A phenylalanine sits amid the helices of this binding site, with glycines to one side and leucines, valines and a methionine around it. The target is the putative catalytic core domain-containing MazG NTP pyrophosphohydrolase from Eubacteriales. All structures and outcomes here are computed predictions, not laboratory measurements.

Target sequence: MDGQEFLKKTLLQAELNRLRHGNPEADATRLPLEWGLIAGEHFGHLMAALRHQDKDAIEKEVLHVSAVLLELHDALHKHGK

Starting minibinder, 69 residues: SREWAREMARNPPTTPEGGRRFKMELARRSEDPLRRLRRAAERGDVAEALDAVDELTEFFMALLAFLFQ

Predicted complex (target, then binder):
Amino acid sequence: MDGQEFLKKTLLQAELNRLRHGNPEADATRLPLEWGLIAGEHFGHLMAALRHQDKDAIEKEVLHVSAVLLELHDALHKHGK
Amino acid sequence: SREWAREMARNPPTTPEGGRRFKMELARRSEDPLRRLRRAAERGDVAEALDAVDELTEFFMALLAFLFQ
Repeated sequence: MDGQEFLKKTLLQAELNRLRHGNPEADATRLPLEWGLIAGEHFGHLMAALRHQDKDAIEKEVLHVSAVLLELHDALHKHGK
Repeated sequence: SREWAREMARNPPTTPEGGRRFKMELARRSEDPLRRLRRAAERGDVAEALDAVDELTEFFMALLAFLFQ
């Protein structure tokens, strides 16, 4: 997976996260600390995938972590400025 | 550990054995910032929680450098 494909999949995953939770407005107002906790949860899953050397799980969790960090960044720019 | 992560991001391992060791070491080094994040959240300490996330992000960047090399 090259860098452009990674970026596109990250944006798609972030959009899917917003849609899957069924409330884009609530996601838009979610506090930075809450996004940080979600990032930590996915990071923990990524570490487990690394320990197991599970290539498919690593790729999946990399996209989840990337998407949540993007949402944290957006929250910091909307709420922390 | 941030310095270790920055060095790995600049010079990721290129051998299968080096890659396996890197993944295990990254998982091990992540235990402390993950614990800090959880404890900071329990206390409501946003600044400490975000600092822990920042350290985890540096580890994540090192992983990306390895995967995209």

## Mutant 1

Problem: What follows from changing the binder's A to V at position 49 and F to L at position 59, both in helix 3?

Solution: A predicted gain, and both substitutions are kept. Valine rests against target L33, which alanine only grazed, while position 59 gives up a faint contact with target F43. Fuller hydrophobic packing may help, though neither substitution is isolated here.

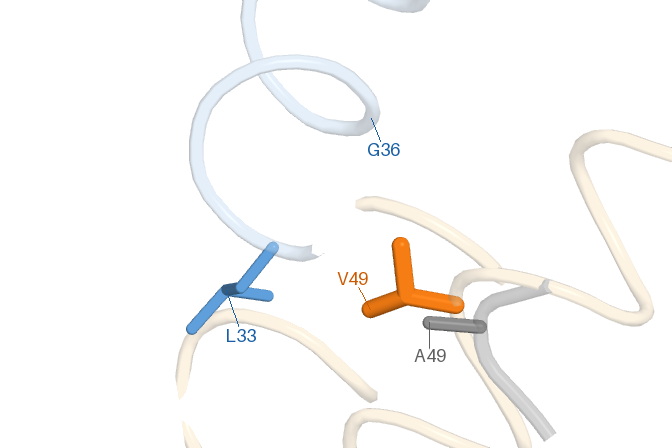
A to V at position 49 beside target L33 and G36, with the old side chain gray, the new orange and target residues blue. Only one of the repeated predictions is pictured each time, with dashes for its possible hydrogen bonds; the discussion ignores those that don't recur across predictions.

## Mutant 2

Problem: How do L to I at position 26, L to K at position 50 and L to Y at position 56 fare?

Solution: They rank far worse. Binder I26 still meets target L50, and Y56 adds target A39, but K50 loses target L72. Lysine's charge may suit that leucine patch poorly.

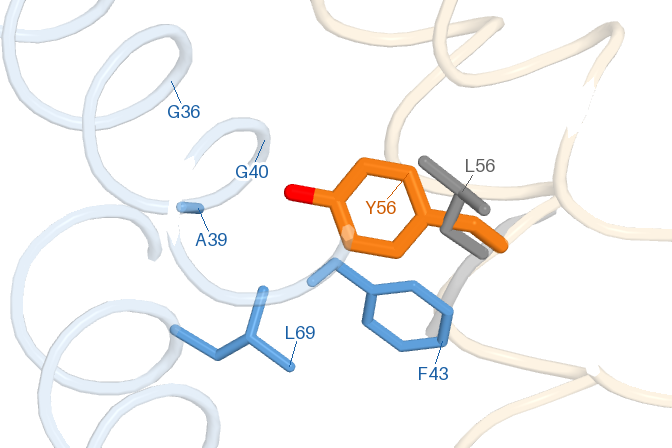
L to Y at position 56 near target A39, G40 and F43.

## Mutant 3

Problem: What does F to V at position 60 do?

Solution: It causes a large predicted loss. The ring reached target F43, L46, V62, V65, S66 and L69. Valine retains only F43, probably leaving this mostly hydrophobic pocket underfilled.

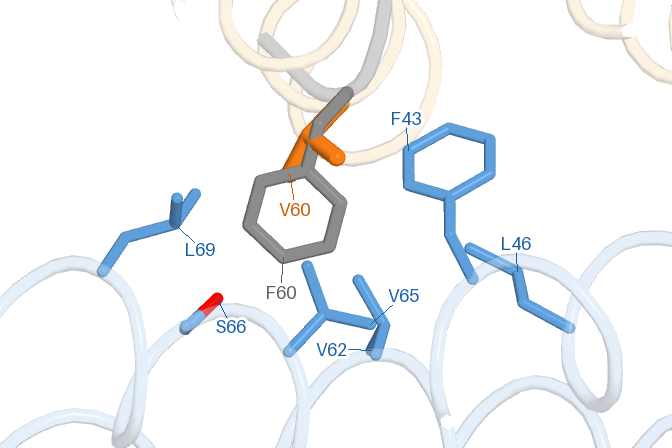
F to V at position 60 among target F43, L46, V62 and L69.

## Mutant 4

Problem: What about L to M at position 37 with F to L at position 68?

Solution: The pair ranks far worse. Methionine preserves contact with target G40, but leucine, near the binder's end, leaves target F6 and merely brushes M1. The lost aromatic pairing is a plausible cause.

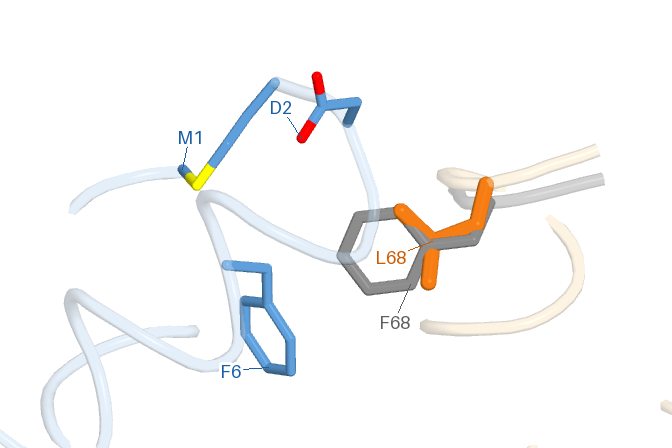
F to L at position 68 near target M1 and F6.

## Mutant 5

Problem: How does S to A at position 30, in helix 2, rank?

Solution: Better, so alanine stays. It touches target M47 as serine did, and binder L26 now joins it there, although binder E31 loses its salt bridge to target R51. Alanine favors helices and probably suits the nonpolar methionine better than a hydroxyl does.

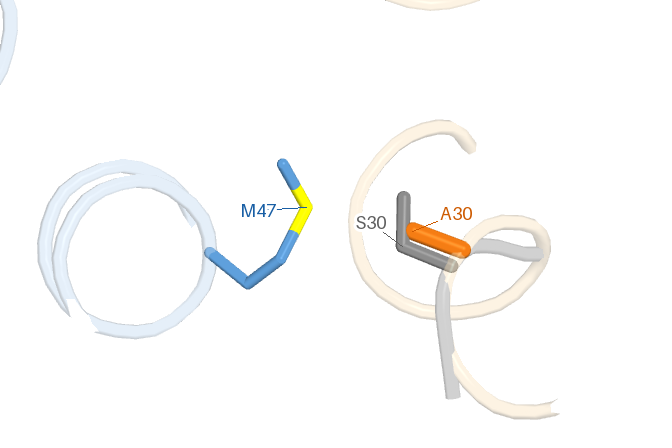
S to A at position 30 beside target M47.

## Mutant 6

Problem: What comes of L to P at position 34?

Solution: A large predicted loss. Leucine lay against target G40 and F43, and the mutant cannot be placed reliably. Proline lacks a backbone NH and probably disrupts helix 2, besides removing that packing.

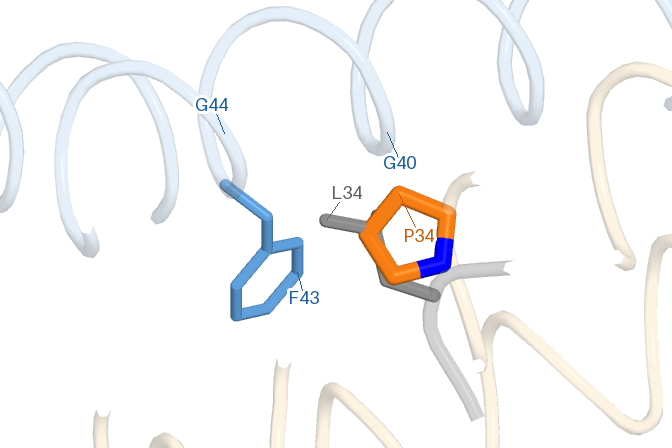
L to P at position 34 near target G40, F43 and G44.

## Mutant 7

Problem: Where do L to Y at position 26 and L to M at positions 34 and 64 lead?

Solution: To a far worse rank. These leucines covered target M47 and L50, G40 and F43, and F6, respectively. The new complex is too uncertain to assign blame.

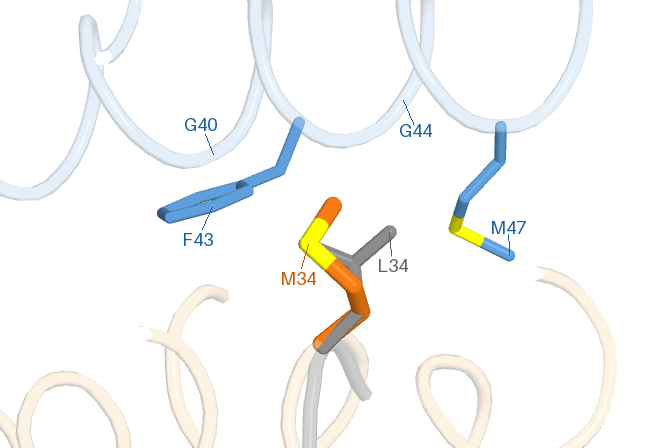
L to M at position 34 near target G40, F43 and M47.

## Mutant 8

Problem: What results from L to N at position 37, L to V at position 56 and L to F at position 63?

Solution: A predicted gain, making this the best design so far. Binder N37 hydrogen-bonds to the backbone of target G36, accessible because glycine has no side chain. Valine maintains contact with target F43. Binder F63 extends beyond target L46 and L50 to I58 and V62. The new bond and broader packing may both contribute.

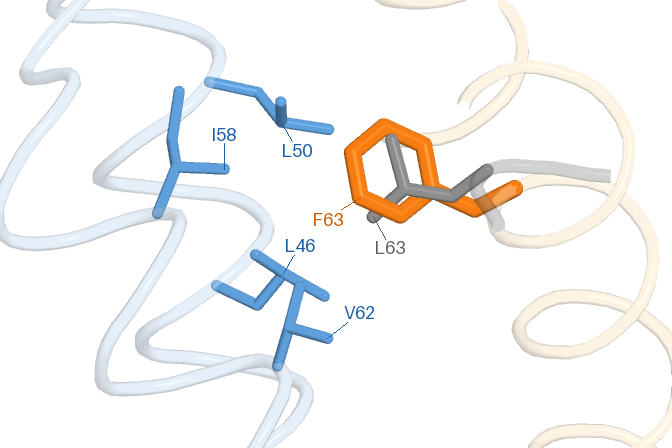
L to F at position 63 among target L46, L50, I58 and V62.

## Mutant 9

Problem: How do M to R at position 24, N to L at position 37 and F to L at position 63 compare?

Solution: They rank far worse. Packing replaces the hydrogen bond to target G36, and position 63 loses target I58 and V62. Arginine finds no stable partner and may repel target R51, which parts from binder A27 and E31. Any of these could matter.

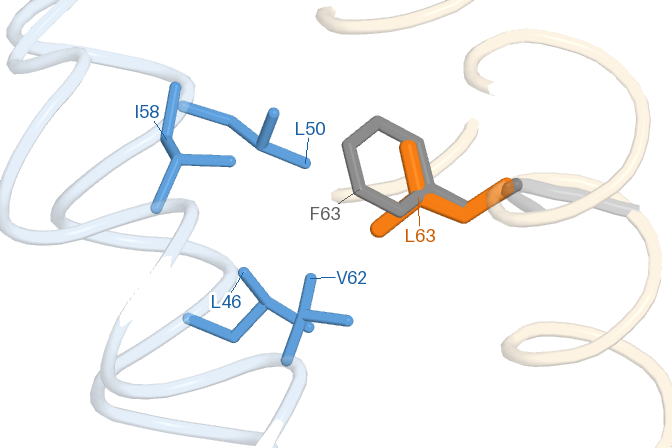
F to L at position 63 among target L46, L50, I58 and V62.

## Mutant 10

Problem: What happens with V to F at position 53 and F to L at position 68?

Solution: The predicted loss is large, with no dependable binding arrangement. Valine fitted against target G36 and L72, where a ring may be too bulky. The aromatic partner of target F6 is also removed.

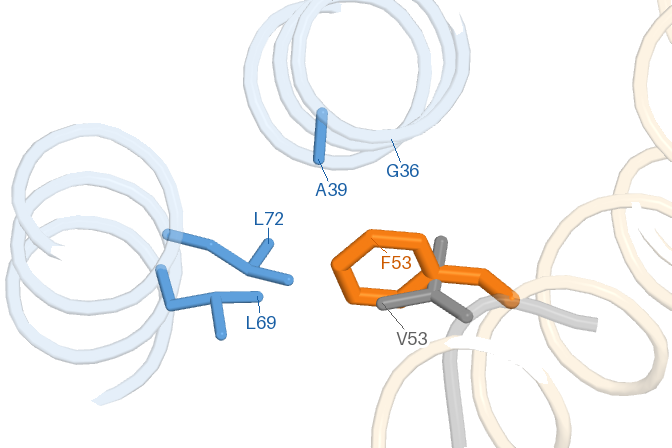
V to F at position 53 near target G36 and L72.

## Mutant 11

Problem: What of A to M at position 27, L to F at position 34 and F to V at position 60?

Solution: This mutant ranks far worse, and its placement is uncertain. Binder V60 was already costly alone, so the effect of extra bulk facing target M47, R51, G40 and F43 cannot be separated out.

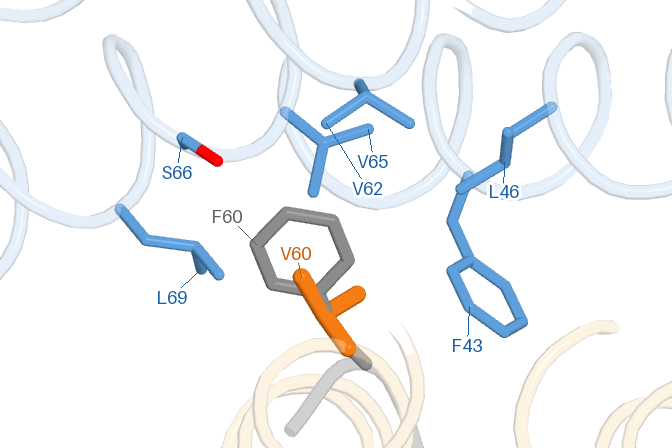
F to V at position 60 among target F43, L46, V62 and L69.

## Mutant 12

Problem: What is the effect of E to K at position 31?

Solution: The rank is about level, and glutamate is retained. Its salt bridge to target R51, regained in mutant 8, disappears, and lysine makes no lasting contact. The bridge therefore seems dispensable.

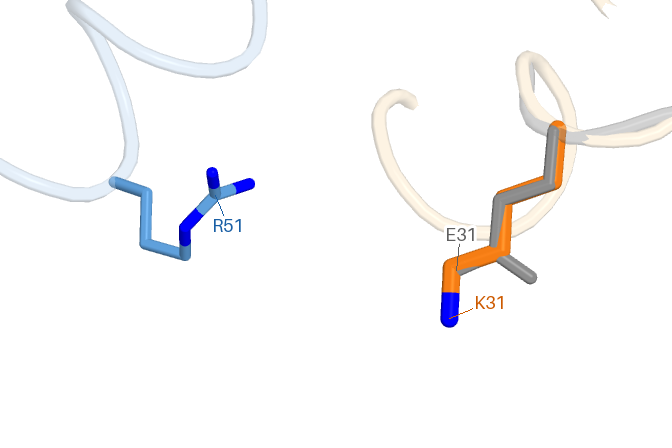
E to K at position 31 beside target R51.

## Mutant 13

Problem: How does V to P at position 56 fare?

Solution: It brings a large predicted loss. Valine leaned on target F43, while the mutant has no trustworthy pose. Proline probably distorts helix 3, which carries much of the interface.

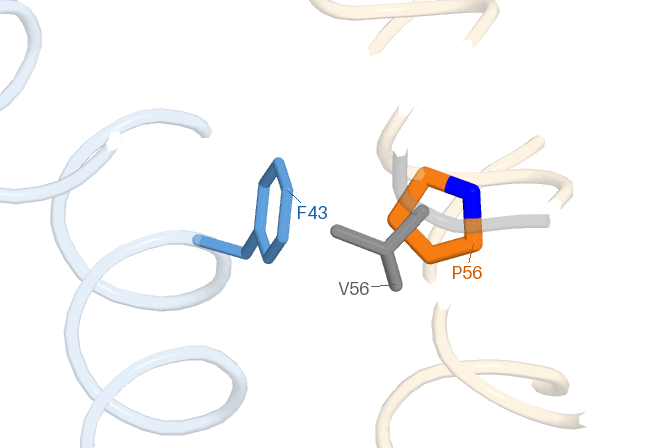
V to P at position 56 beside target F43.

## Mutant 14

Problem: What follows K to R at position 23, R to H at position 38 and F to N at position 68?

Solution: A far worse rank. Position 23 loosens from target L50, and position 38 loses its slight touch on target L37. Binder N68 and L64 both lose target F6, suggesting that a small polar residue cannot secure this end.

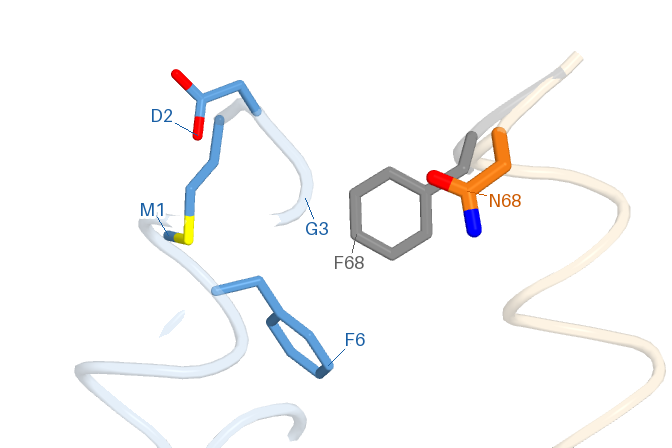
F to N at position 68 near target M1, G3 and F6.

## Mutant 15

Problem: How do L to R at position 59, F to M at position 60 and F to T at position 68 rank?

Solution: Far worse, with no reliable complex. Placing a charge beside target F43 and removing the rings facing target V62 and F6 could each undermine hydrophobic packing.

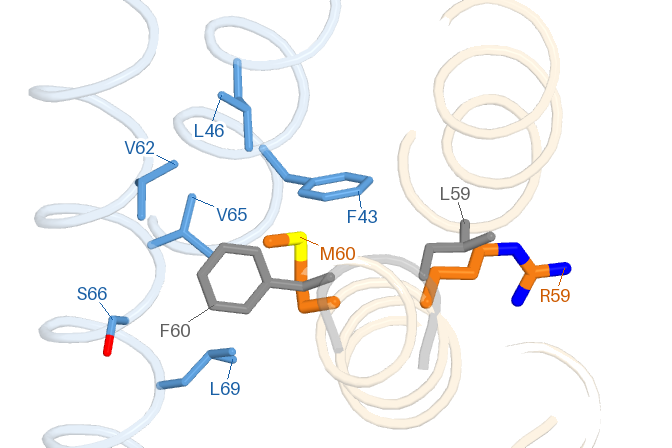
F to M at position 60 and L to R at position 59, laid onto the earlier design's pose, near target F43, L46 and V62.

## Mutant 16

Problem: What about N to W at position 37, T to M at position 57 and L to I at position 59?

Solution: A large loss is predicted, and the pose is unresolved. Tryptophan may sacrifice the bond to target G36, but the changes beside target L69 and F43 could also be responsible.

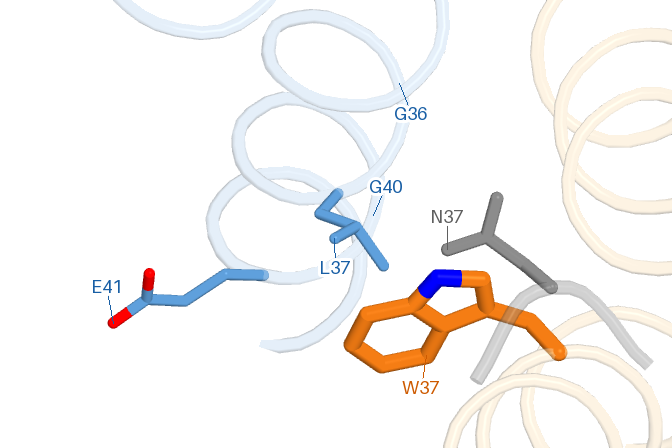
N to W at position 37 near target G36, L37 and G40.

## Mutant 17

Problem: Where do A to H at position 27, L to M at position 34 and V to T at position 49 leave the design?

Solution: It ranks far worse. Histidine and threonine keep their predecessors' partners, while methionine trades target G40 for G44. Binder K23 and E31 lose their contacts, but that was tolerated in mutant 12. The contacts do not explain so large a drop.

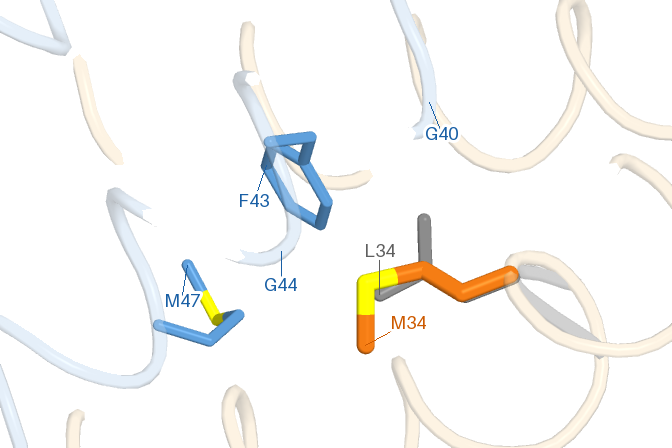
L to M at position 34 near target G40, F43 and G44.

## Mutant 18

Problem: What results from M to R at position 24, V to A at position 49 and L to K at position 67?

Solution: A predicted loss. Alanine leaves target G36 and only skims L33, while target R51 again separates from binder A27 and E31. A new salt bridge from binder K67 to target E59 apparently cannot compensate.

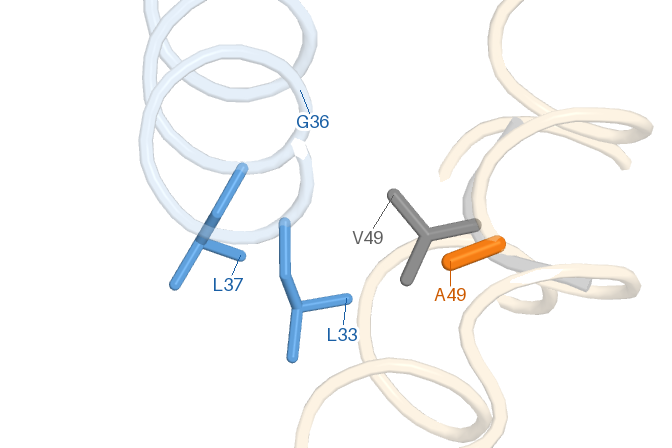
V to A at position 49 near target L33, G36 and L37.

## Mutant 19

Problem: What do R to Y at position 28 and L to Y at position 34 do?

Solution: They rank far worse and leave the binder's placement in doubt. Arginine scarcely reached target R51, whereas leucine sat against target G40 and F43, so crowding at position 34 is the likelier, though unproven, cause.

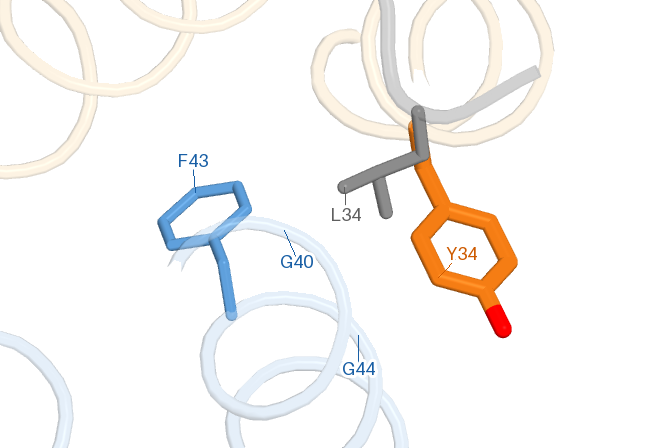
L to Y at position 34 near target G40, F43 and G44.

## The resulting design

Mutant 8 is the best overall and ranks far better than the start. It carries the new residues A30, N37, V49, V56, L59 and F63, and its interface is predicted with confidence.

Final sequence: SREWAREMARNPPTTPEGGRRFKMELARRAEDPLRRNRRAAERGDVAEVLDAVDEVTELFMAFLAFLFQ

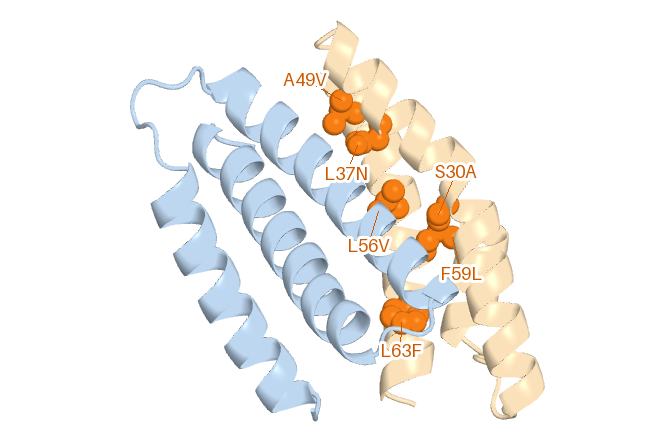
The final complex, with the target pale blue, the binder pale orange and side chains that differ from the start as orange spheres.

The predictions favor two intact helices presenting a hydrophobic face around target F43. Binder F60 has the clearest support, filling the pocket between target F43, L46, V62 and L69. Combined substitutions also point to rings at position 63, facing target I58 and V62, and position 68, facing target F6.

Smaller side chains are favored elsewhere on the binder: alanine at 30 against target M47 and, less certainly, leucine at 34 over target G40, valines at 49 and 53, and asparagine at 37 bonding to the target backbone. The salt bridge from position 31 appears optional. The predictions argue against proline at 34 or 56, shrinking the aromatic anchors and, more tentatively, adding bulk opposite the target's glycines or charge against its hydrophobic patches.